Researcher: The target is a bacterial excisionase: MESTKRGPAKYLPGTNIQALERNIWAKGIEIATPRGKNTKWKIQDLGEIIGASEGKETKYMRVECSQGVIHGHPISKAEFTKLMKRVL

The starting antibody Fv, numbered sequentially along each chain, is: VH: QVQLVQSGAEVKKPGASVKVSCKGSGYNFKLDWMHWVRQAPGQRLEWIGEIFPFIRLKYYNQKFKGRVTLTVDISASTAYMELSSLRSEDTAVYYCARMPPIGDIDDEPVVWGQGTLVTVSS VL: DVVMTQSPLSLPVTPGEPASISCRSSQSLLDSNGNNGLNWYLQKPGQSPQLLIYGASNRASGVPDRFSGSGSGTDFTLKISRVEAEDVGVYYCMQYWEDPYTFGQGTKVEIK

Here is the predicted structure of the unmutated complex.
Amino acid sequence: MESTKRGPAKYLPGTNIQALERNIWAKGIEIATPRGKNTKWKIQDLGEIIGASEGKETKYMRVECSQGVIHGHPISKAEFTKLMKRVL
Amino acid sequence: QVQLVQSGAEVKKPGASVKVSCKGSGYNFKLDWMHWVRQAPGQRLEWIGEIFPFIRLKYYNQKFKGRVTLTVDISASTAYMELSSLRSEDTAVYYCARMPPIGDIDDEPVVWGQGTLVTVSS
Amino acid sequence: DVVMTQSPLSLPVTPGEPASISCRSSQSLLDSNGNNGLNWYLQKPGQSPQLLIYGASNRASGVPDRFSGSGSGTDFTLKISRVEAEDVGVYYCMQYWEDPYTFGQGTKVEIK
């Protein structure tokens, strides 16, 4: 899997990315963010491989909402466990 | 001071279970990962698993899945590791440890408990 | 599992002289941000492990300047510029990039 700078290329083929993003936004764990007051982040362990982050398959995602728009990113277990320390 | 204080040594027979406790102090127990690691005599360290107390999120080394259970009592700031169906090769010193999330170690010190010797013999 | 291989496994040293310990992983521990998921621990006789180096090259708080870590990807080195009597014990590398987290065999450093 080649490294890419865009979210869709980091998901398994055929992944319903919007459904994943909506599920995490609804049920994910909200964490504190270093960005301003208008940005919210939620993270989730999805229980199955959904894509890759940092050149490695992952089951973890972060979804951020900025100005009413949500956008998801696969994240490593390392990043997930780090972000969990910021739970609200 | 961040401290992790473990329960005392145990002697068990094959087939029994053991539950080791680890009481944390000097930090926010519920918002930090607790890891468990063991070391059999003369052997390398071996990671058993981790638990995040606030939501009781757990990850286990697959080698132990089915025999190990990690739990917490948040009001007592105490974590527990229970290992069932003990065998002689489970004889080891068992440690609890605060190992920070990867890449964020500067916020709080890494601290290991003093260790709990579990001896499994017939 | 990621296999961590240390060498040497036994390292007798003379006080005041340098020491070097190698650790190799069966897969890269390097992320796309340039960080390595590799720690070094020291277990002194009769004690619990203590963190020396995290992220391959960062000294933990309170660790003397004589300890340094280097390397990237699959090959890592811990160096002690001048060994002191208090440095005896077993040194372990640990990868934390992939479950399960795994340790090297250990390198026993002792005064000869």

Modeller: Every structure and every effect on binding described here is computed, not measured.

Researcher: The first variant is heavy P101Y with light E98W. The proline rests against target K82 and K85, and the glutamate forms a salt bridge with target K56. What happens?

Modeller: Predicted binding is much weaker, so the starting design remains the incumbent. No reliable pose emerges. Added bulk or the lost negative charge could be responsible.

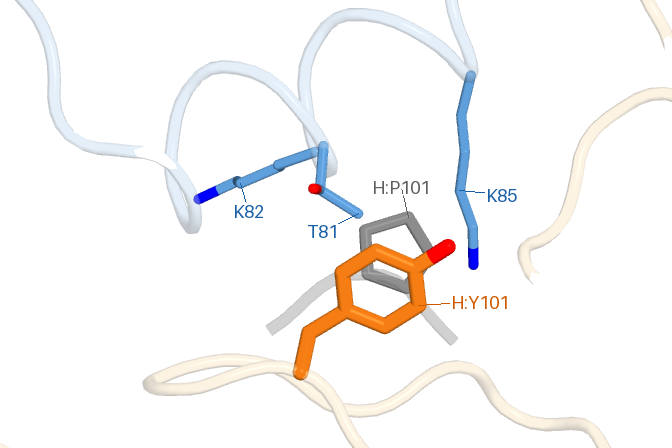
Heavy P101Y near target T81, K82 and K85, with the old side chain gray, the new one orange and target residues blue. Only one of the repeated predictions is pictured each time, with dashes for its possible hydrogen bonds; a bond that most other predictions lack is treated as absent in the text.

Researcher: What about heavy D32W with light E98Y? These acids pair with target K85 and K56, respectively.

Modeller: The variant comes out far behind in the prediction, with its placement uncertain. Aromatic rings probably cannot replace carboxylates opposite these lysines, though either substitution might dominate.

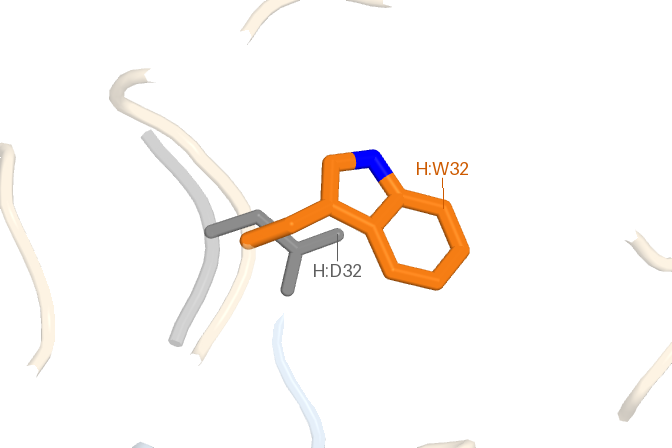
Heavy D32W, with the old binder laid onto the new pose and no target residue close enough to draw.

Researcher: Next is heavy L31K with light N33D. The leucine grazes target K85 and V87, while the asparagine has no regular partner.

Modeller: Predicted binding is stronger, and this becomes the incumbent. Heavy K31 lies against target V87 and hydrogen-bonds to its backbone, using both its hydrocarbon stem and its amine. Light D33 sits near the like-charged target E79, but neighbouring light S32 gains a hydrogen bond to target E54. Either substitution could help.

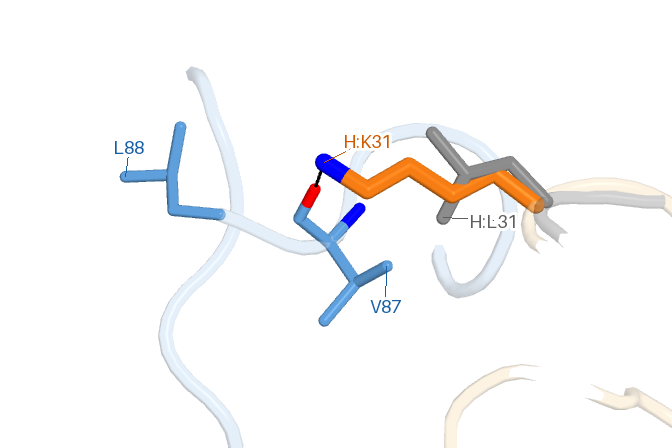
Heavy L31K beside target V87 and L88.

Researcher: And heavy K31L/K58T with light W97Y? Heavy K31 holds target V87, heavy K58 makes no lasting contact, and the tryptophan covers target S76 and A78.

Modeller: Predicted binding is reduced. The tyrosine hydrogen-bonds to target E54 and meets K56, heavy T58 stays unengaged, and heavy L31 only brushes the target. Losing the lysine's bond to the target backbone is a plausible cause.

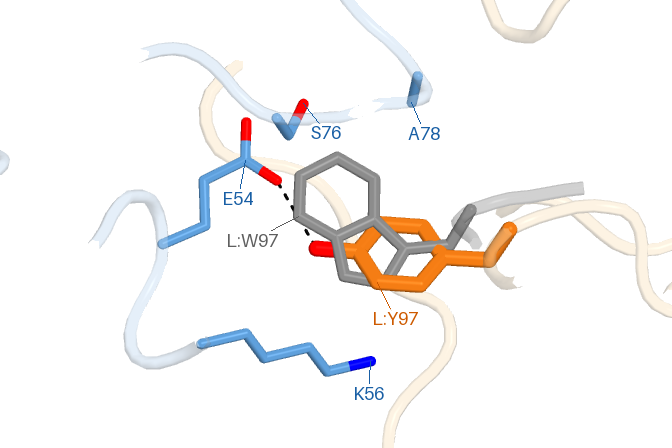
Light W97Y among target E54, K56, S76 and A78.

Researcher: How does heavy K31L/D32Q fare? The old residues engage target V87 and K85, respectively.

Modeller: It falls far behind the incumbent in the prediction and lacks a dependable pose. Leucine is tolerated in the starting design, so suspicion falls on glutamine, which cannot form the aspartate's salt bridge.

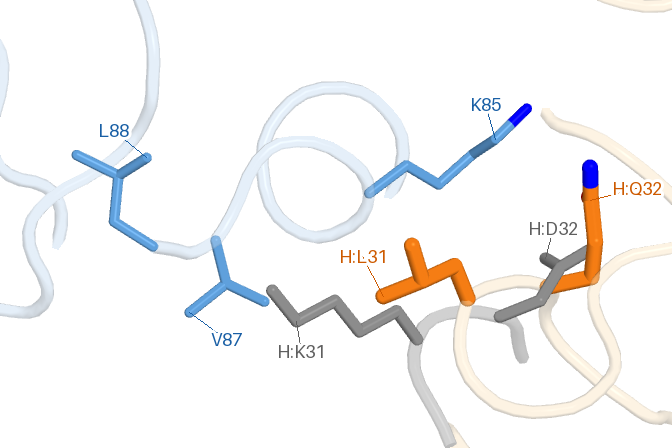
Heavy K31L/D32Q with target K85, V87 and L88.

Researcher: Consider light S32W/Y101N. The serine hydrogen-bonds to target E54, and the tyrosine skims target K77 and T81.

Modeller: Predicted binding is greatly reduced. The tryptophan leans on target E54 without that bond. The asparagine hydrogen-bonds to target K77, but heavy Y59 loses its packing there. Those losses may outweigh the new bond.

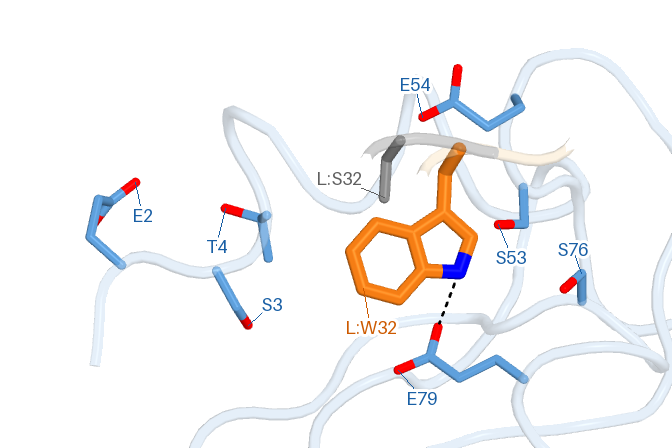
Light S32W with target residues including E54, S76 and E79.

Researcher: What of heavy K31I with light S32H, replacing the hydrogen-bond partners of target V87 and E54?

Modeller: Binding is predicted to be weaker. Histidine still bonds to target E54, but isoleucine has no donor for target V87. Heavy I102 also leaves target A78, and heavy D106 loses a salt bridge to target K85, so the cost may lie on the heavy side.

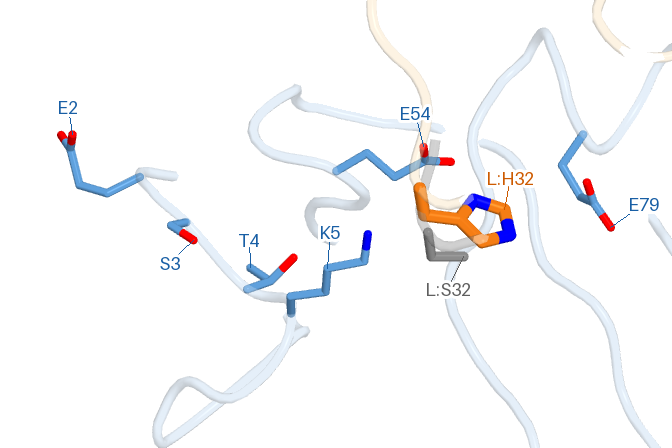
Light S32H with target residues including E54 and E79.

Researcher: Now heavy I55F/P100L with light W97Y. The isoleucine touches target M84, the proline has no stable contact, and the tryptophan lies over target S76 and A78.

Modeller: This comes out ahead in the prediction, and all three substitutions carry forward. Heavy F55 spans target I29, M84 and V87, and the backbone of heavy L100 hydrogen-bonds to target K85. Light Y97 contacts target K56 and S76, with a bond between its backbone and that of A78. Wider hydrophobic coverage may compensate for heavy K31 losing its hydrogen bond. Light W97Y also appears in a losing variant, so its own contribution is unclear.

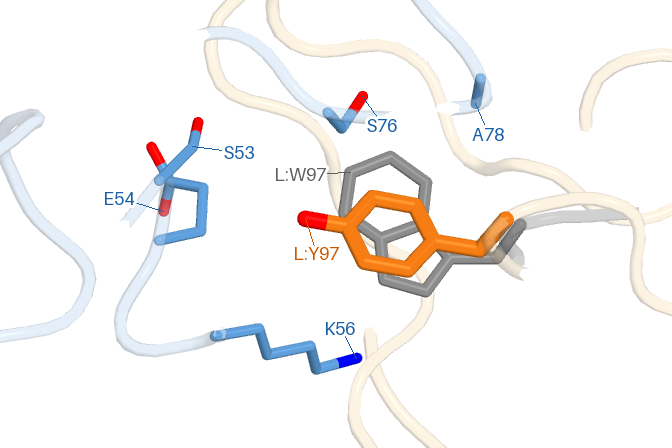
Light W97Y beside target S53, E54, K56, S76 and A78.

Researcher: What does light D31Y/D33G do? In the incumbent, light D31 hydrogen-bonds to target S76 near E79, and light D33 pairs with target K82.

Modeller: It leaves predicted binding much weaker. The pose shifts, with tyrosine making only glancing contacts and glycine none that persist. These acids probably help position the loop, despite the negative charge nearby.

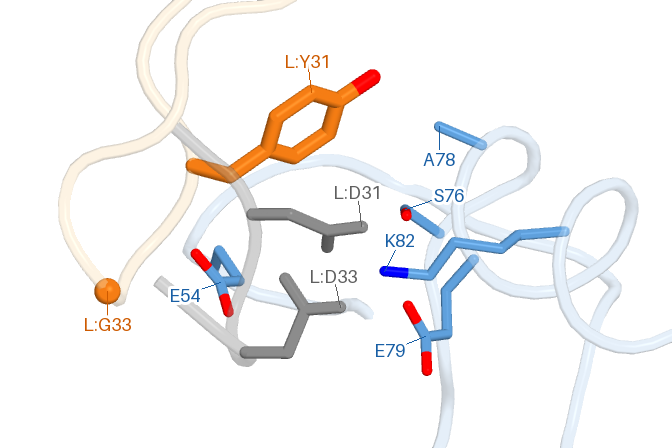
Light D31Y/D33G with target E54, S76, A78, E79 and K82.

Researcher: And heavy W33Y/G103E? The tryptophan nestles against target T81, M84 and K85 and bonds to the T81 backbone. The glycine has no consistent partner.

Modeller: The prediction puts it far behind. Tyrosine keeps target T81 and M84 but loses the hydrogen bond and K85, while glutamate scarcely reaches target K82. The indole's breadth and donor position may be hard to imitate.

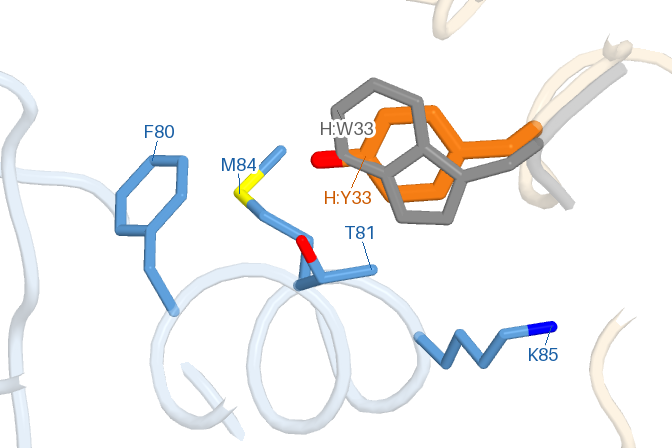
Heavy W33Y against target F80, T81, M84 and K85.

Researcher: Heavy L57K/I102P replaces residues that touch target F80 and K85, respectively. What follows?

Modeller: Predicted binding is about unchanged, and the incumbent stays. The lysine forms a salt bridge with target D45, while the proline makes no lasting contact. New interactions seem to balance the lost packing.

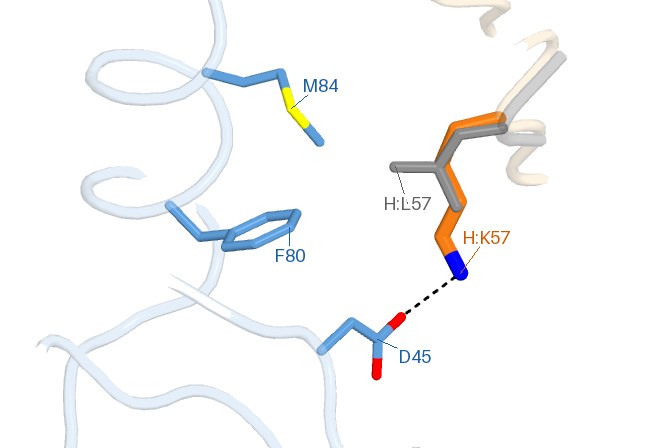
Heavy L57K near target D45, F80 and M84.

Researcher: How about heavy W33L/I102L? Both old residues touch target K85, and the tryptophan also holds T81 and M84.

Modeller: Predicted binding drops sharply, and no trustworthy pose results. Since heavy position 102 tolerates even proline, losing the tryptophan's ring and hydrogen bond is the likelier cause.

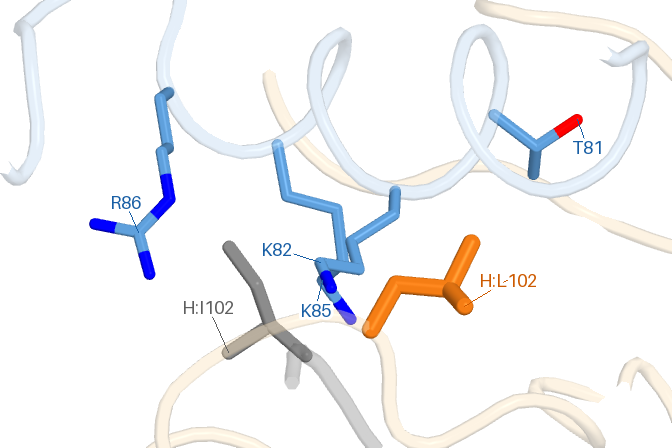
Heavy I102L with target T81, K82, K85 and R86.

Researcher: Take heavy F52G with light S32T/Y97S. The phenylalanine covers target M84 and V87, the serine meets target E54 and E79, and the tyrosine engages target K56, S76 and A78.

Modeller: This ends far behind in the prediction, without a reliable placement. Removing two aromatic rings probably strips away too much packing, though no substitution is isolated.

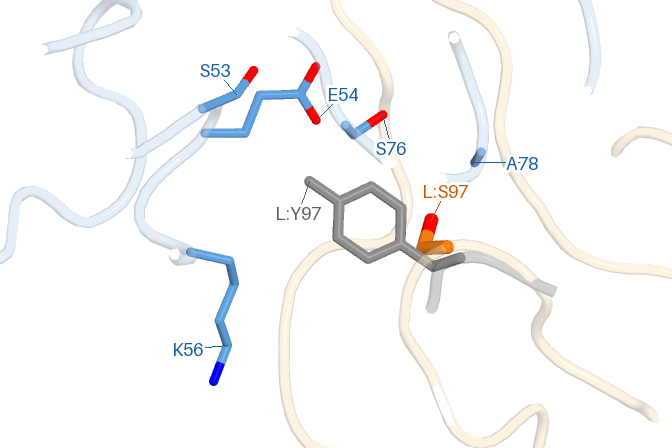
Light Y97S near target S53, E54, K56, S76 and A78.

Researcher: What happens with heavy K58T/I102P? The lysine has no regular partner, and the isoleucine rests on target K85.

Modeller: Predicted binding is essentially level, so neither is kept. Neither new residue holds the target steadily, although light E98 regains its salt bridge with target K56. Both heavy positions appear tolerant.

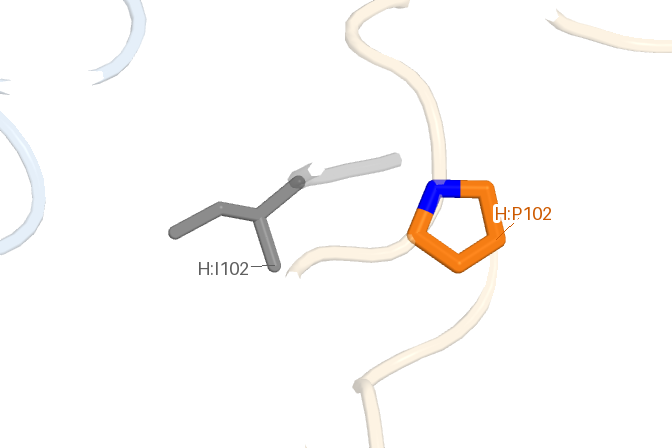
Heavy I102P, with the old binder overlaid on the new pose and no target residue near enough to show.

Researcher: And heavy F54K/P101D? In the incumbent, the phenylalanine has no persistent contact and the proline just grazes target K85.

Modeller: Predicted binding is improved, and both are kept. Heavy K54 hydrogen-bonds to the backbone of target L88. Heavy D101 has no stable partner, but heavy D107 gains a salt bridge to target K85 and heavy W33 reaches target F80. Trading an idle ring for a donor may help, as may an indirect effect of the aspartate on its loop.

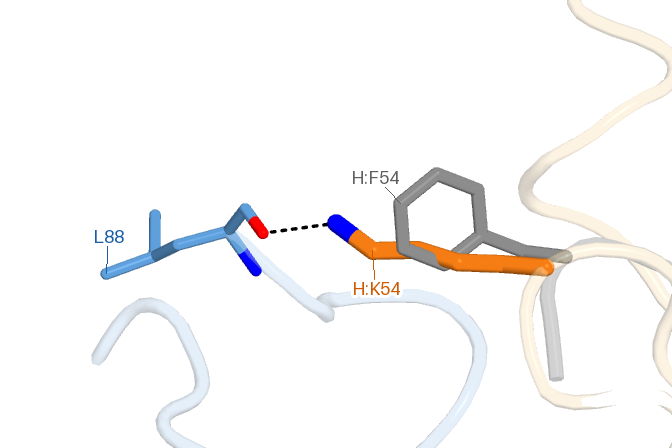
Heavy F54K beside target L88.

Researcher: Which design is best overall?

Modeller: The one carrying heavy L31K/F54K/I55F/P100L/P101D and light N33D/W97Y, with predicted binding far stronger than at the start: VH: QVQLVQSGAEVKKPGASVKVSCKGSGYNFKKDWMHWVRQAPGQRLEWIGEIFPKFRLKYYNQKFKGRVTLTVDISASTAYMELSSLRSEDTAVYYCARMLDIGDIDDEPVVWGQGTLVTVSS VL: DVVMTQSPLSLPVTPGEPASISCRSSQSLLDSDGNNGLNWYLQKPGQSPQLLIYGASNRASGVPDRFSGSGSGTDFTLKISRVEAEDVGVYYCMQYYEDPYTFGQGTKVEIK

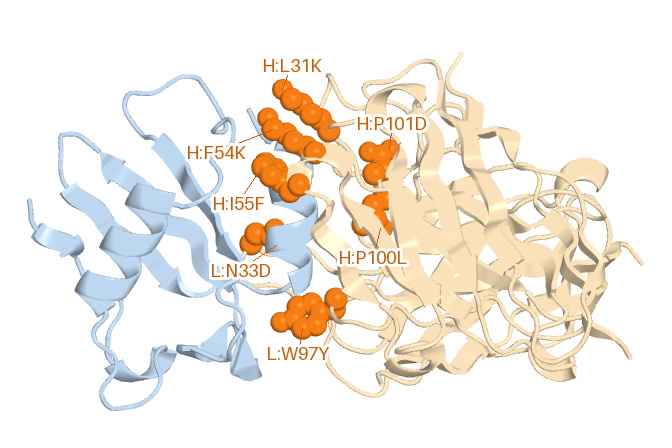
The whole final complex, with the target pale blue, the binder pale orange and side chains that differ from the start as orange spheres.

Researcher: What does this target want from a binder?

Modeller: The predictions favor aromatic packing combined with acids opposite the target's lysines. Heavy W33 sits on the target helix at F80, T81 and M84, heavy F52 and F55 cover target M84 and V87, and light Y97 lies against target K56 and S76. Heavy D32 and D107 pair with target K85, and light D33 with target K82. Heavy E50, heavy Y59 and light D99 engage target K77, though no variant tests them.

At the edges, the predictions favor lysines at heavy 31 and 54, beside the target's C terminus, and small hydrogen-bonding residues at light 31 and 32. Heavy 57, 58 and 102 look more forgiving.

Because substitutions come in groups, these preferences are inferences. They argue against replacing heavy W33, shrinking the contacting aromatics to small residues, putting tryptophan at light 32, or neutralizing acids that pair with the target's lysines.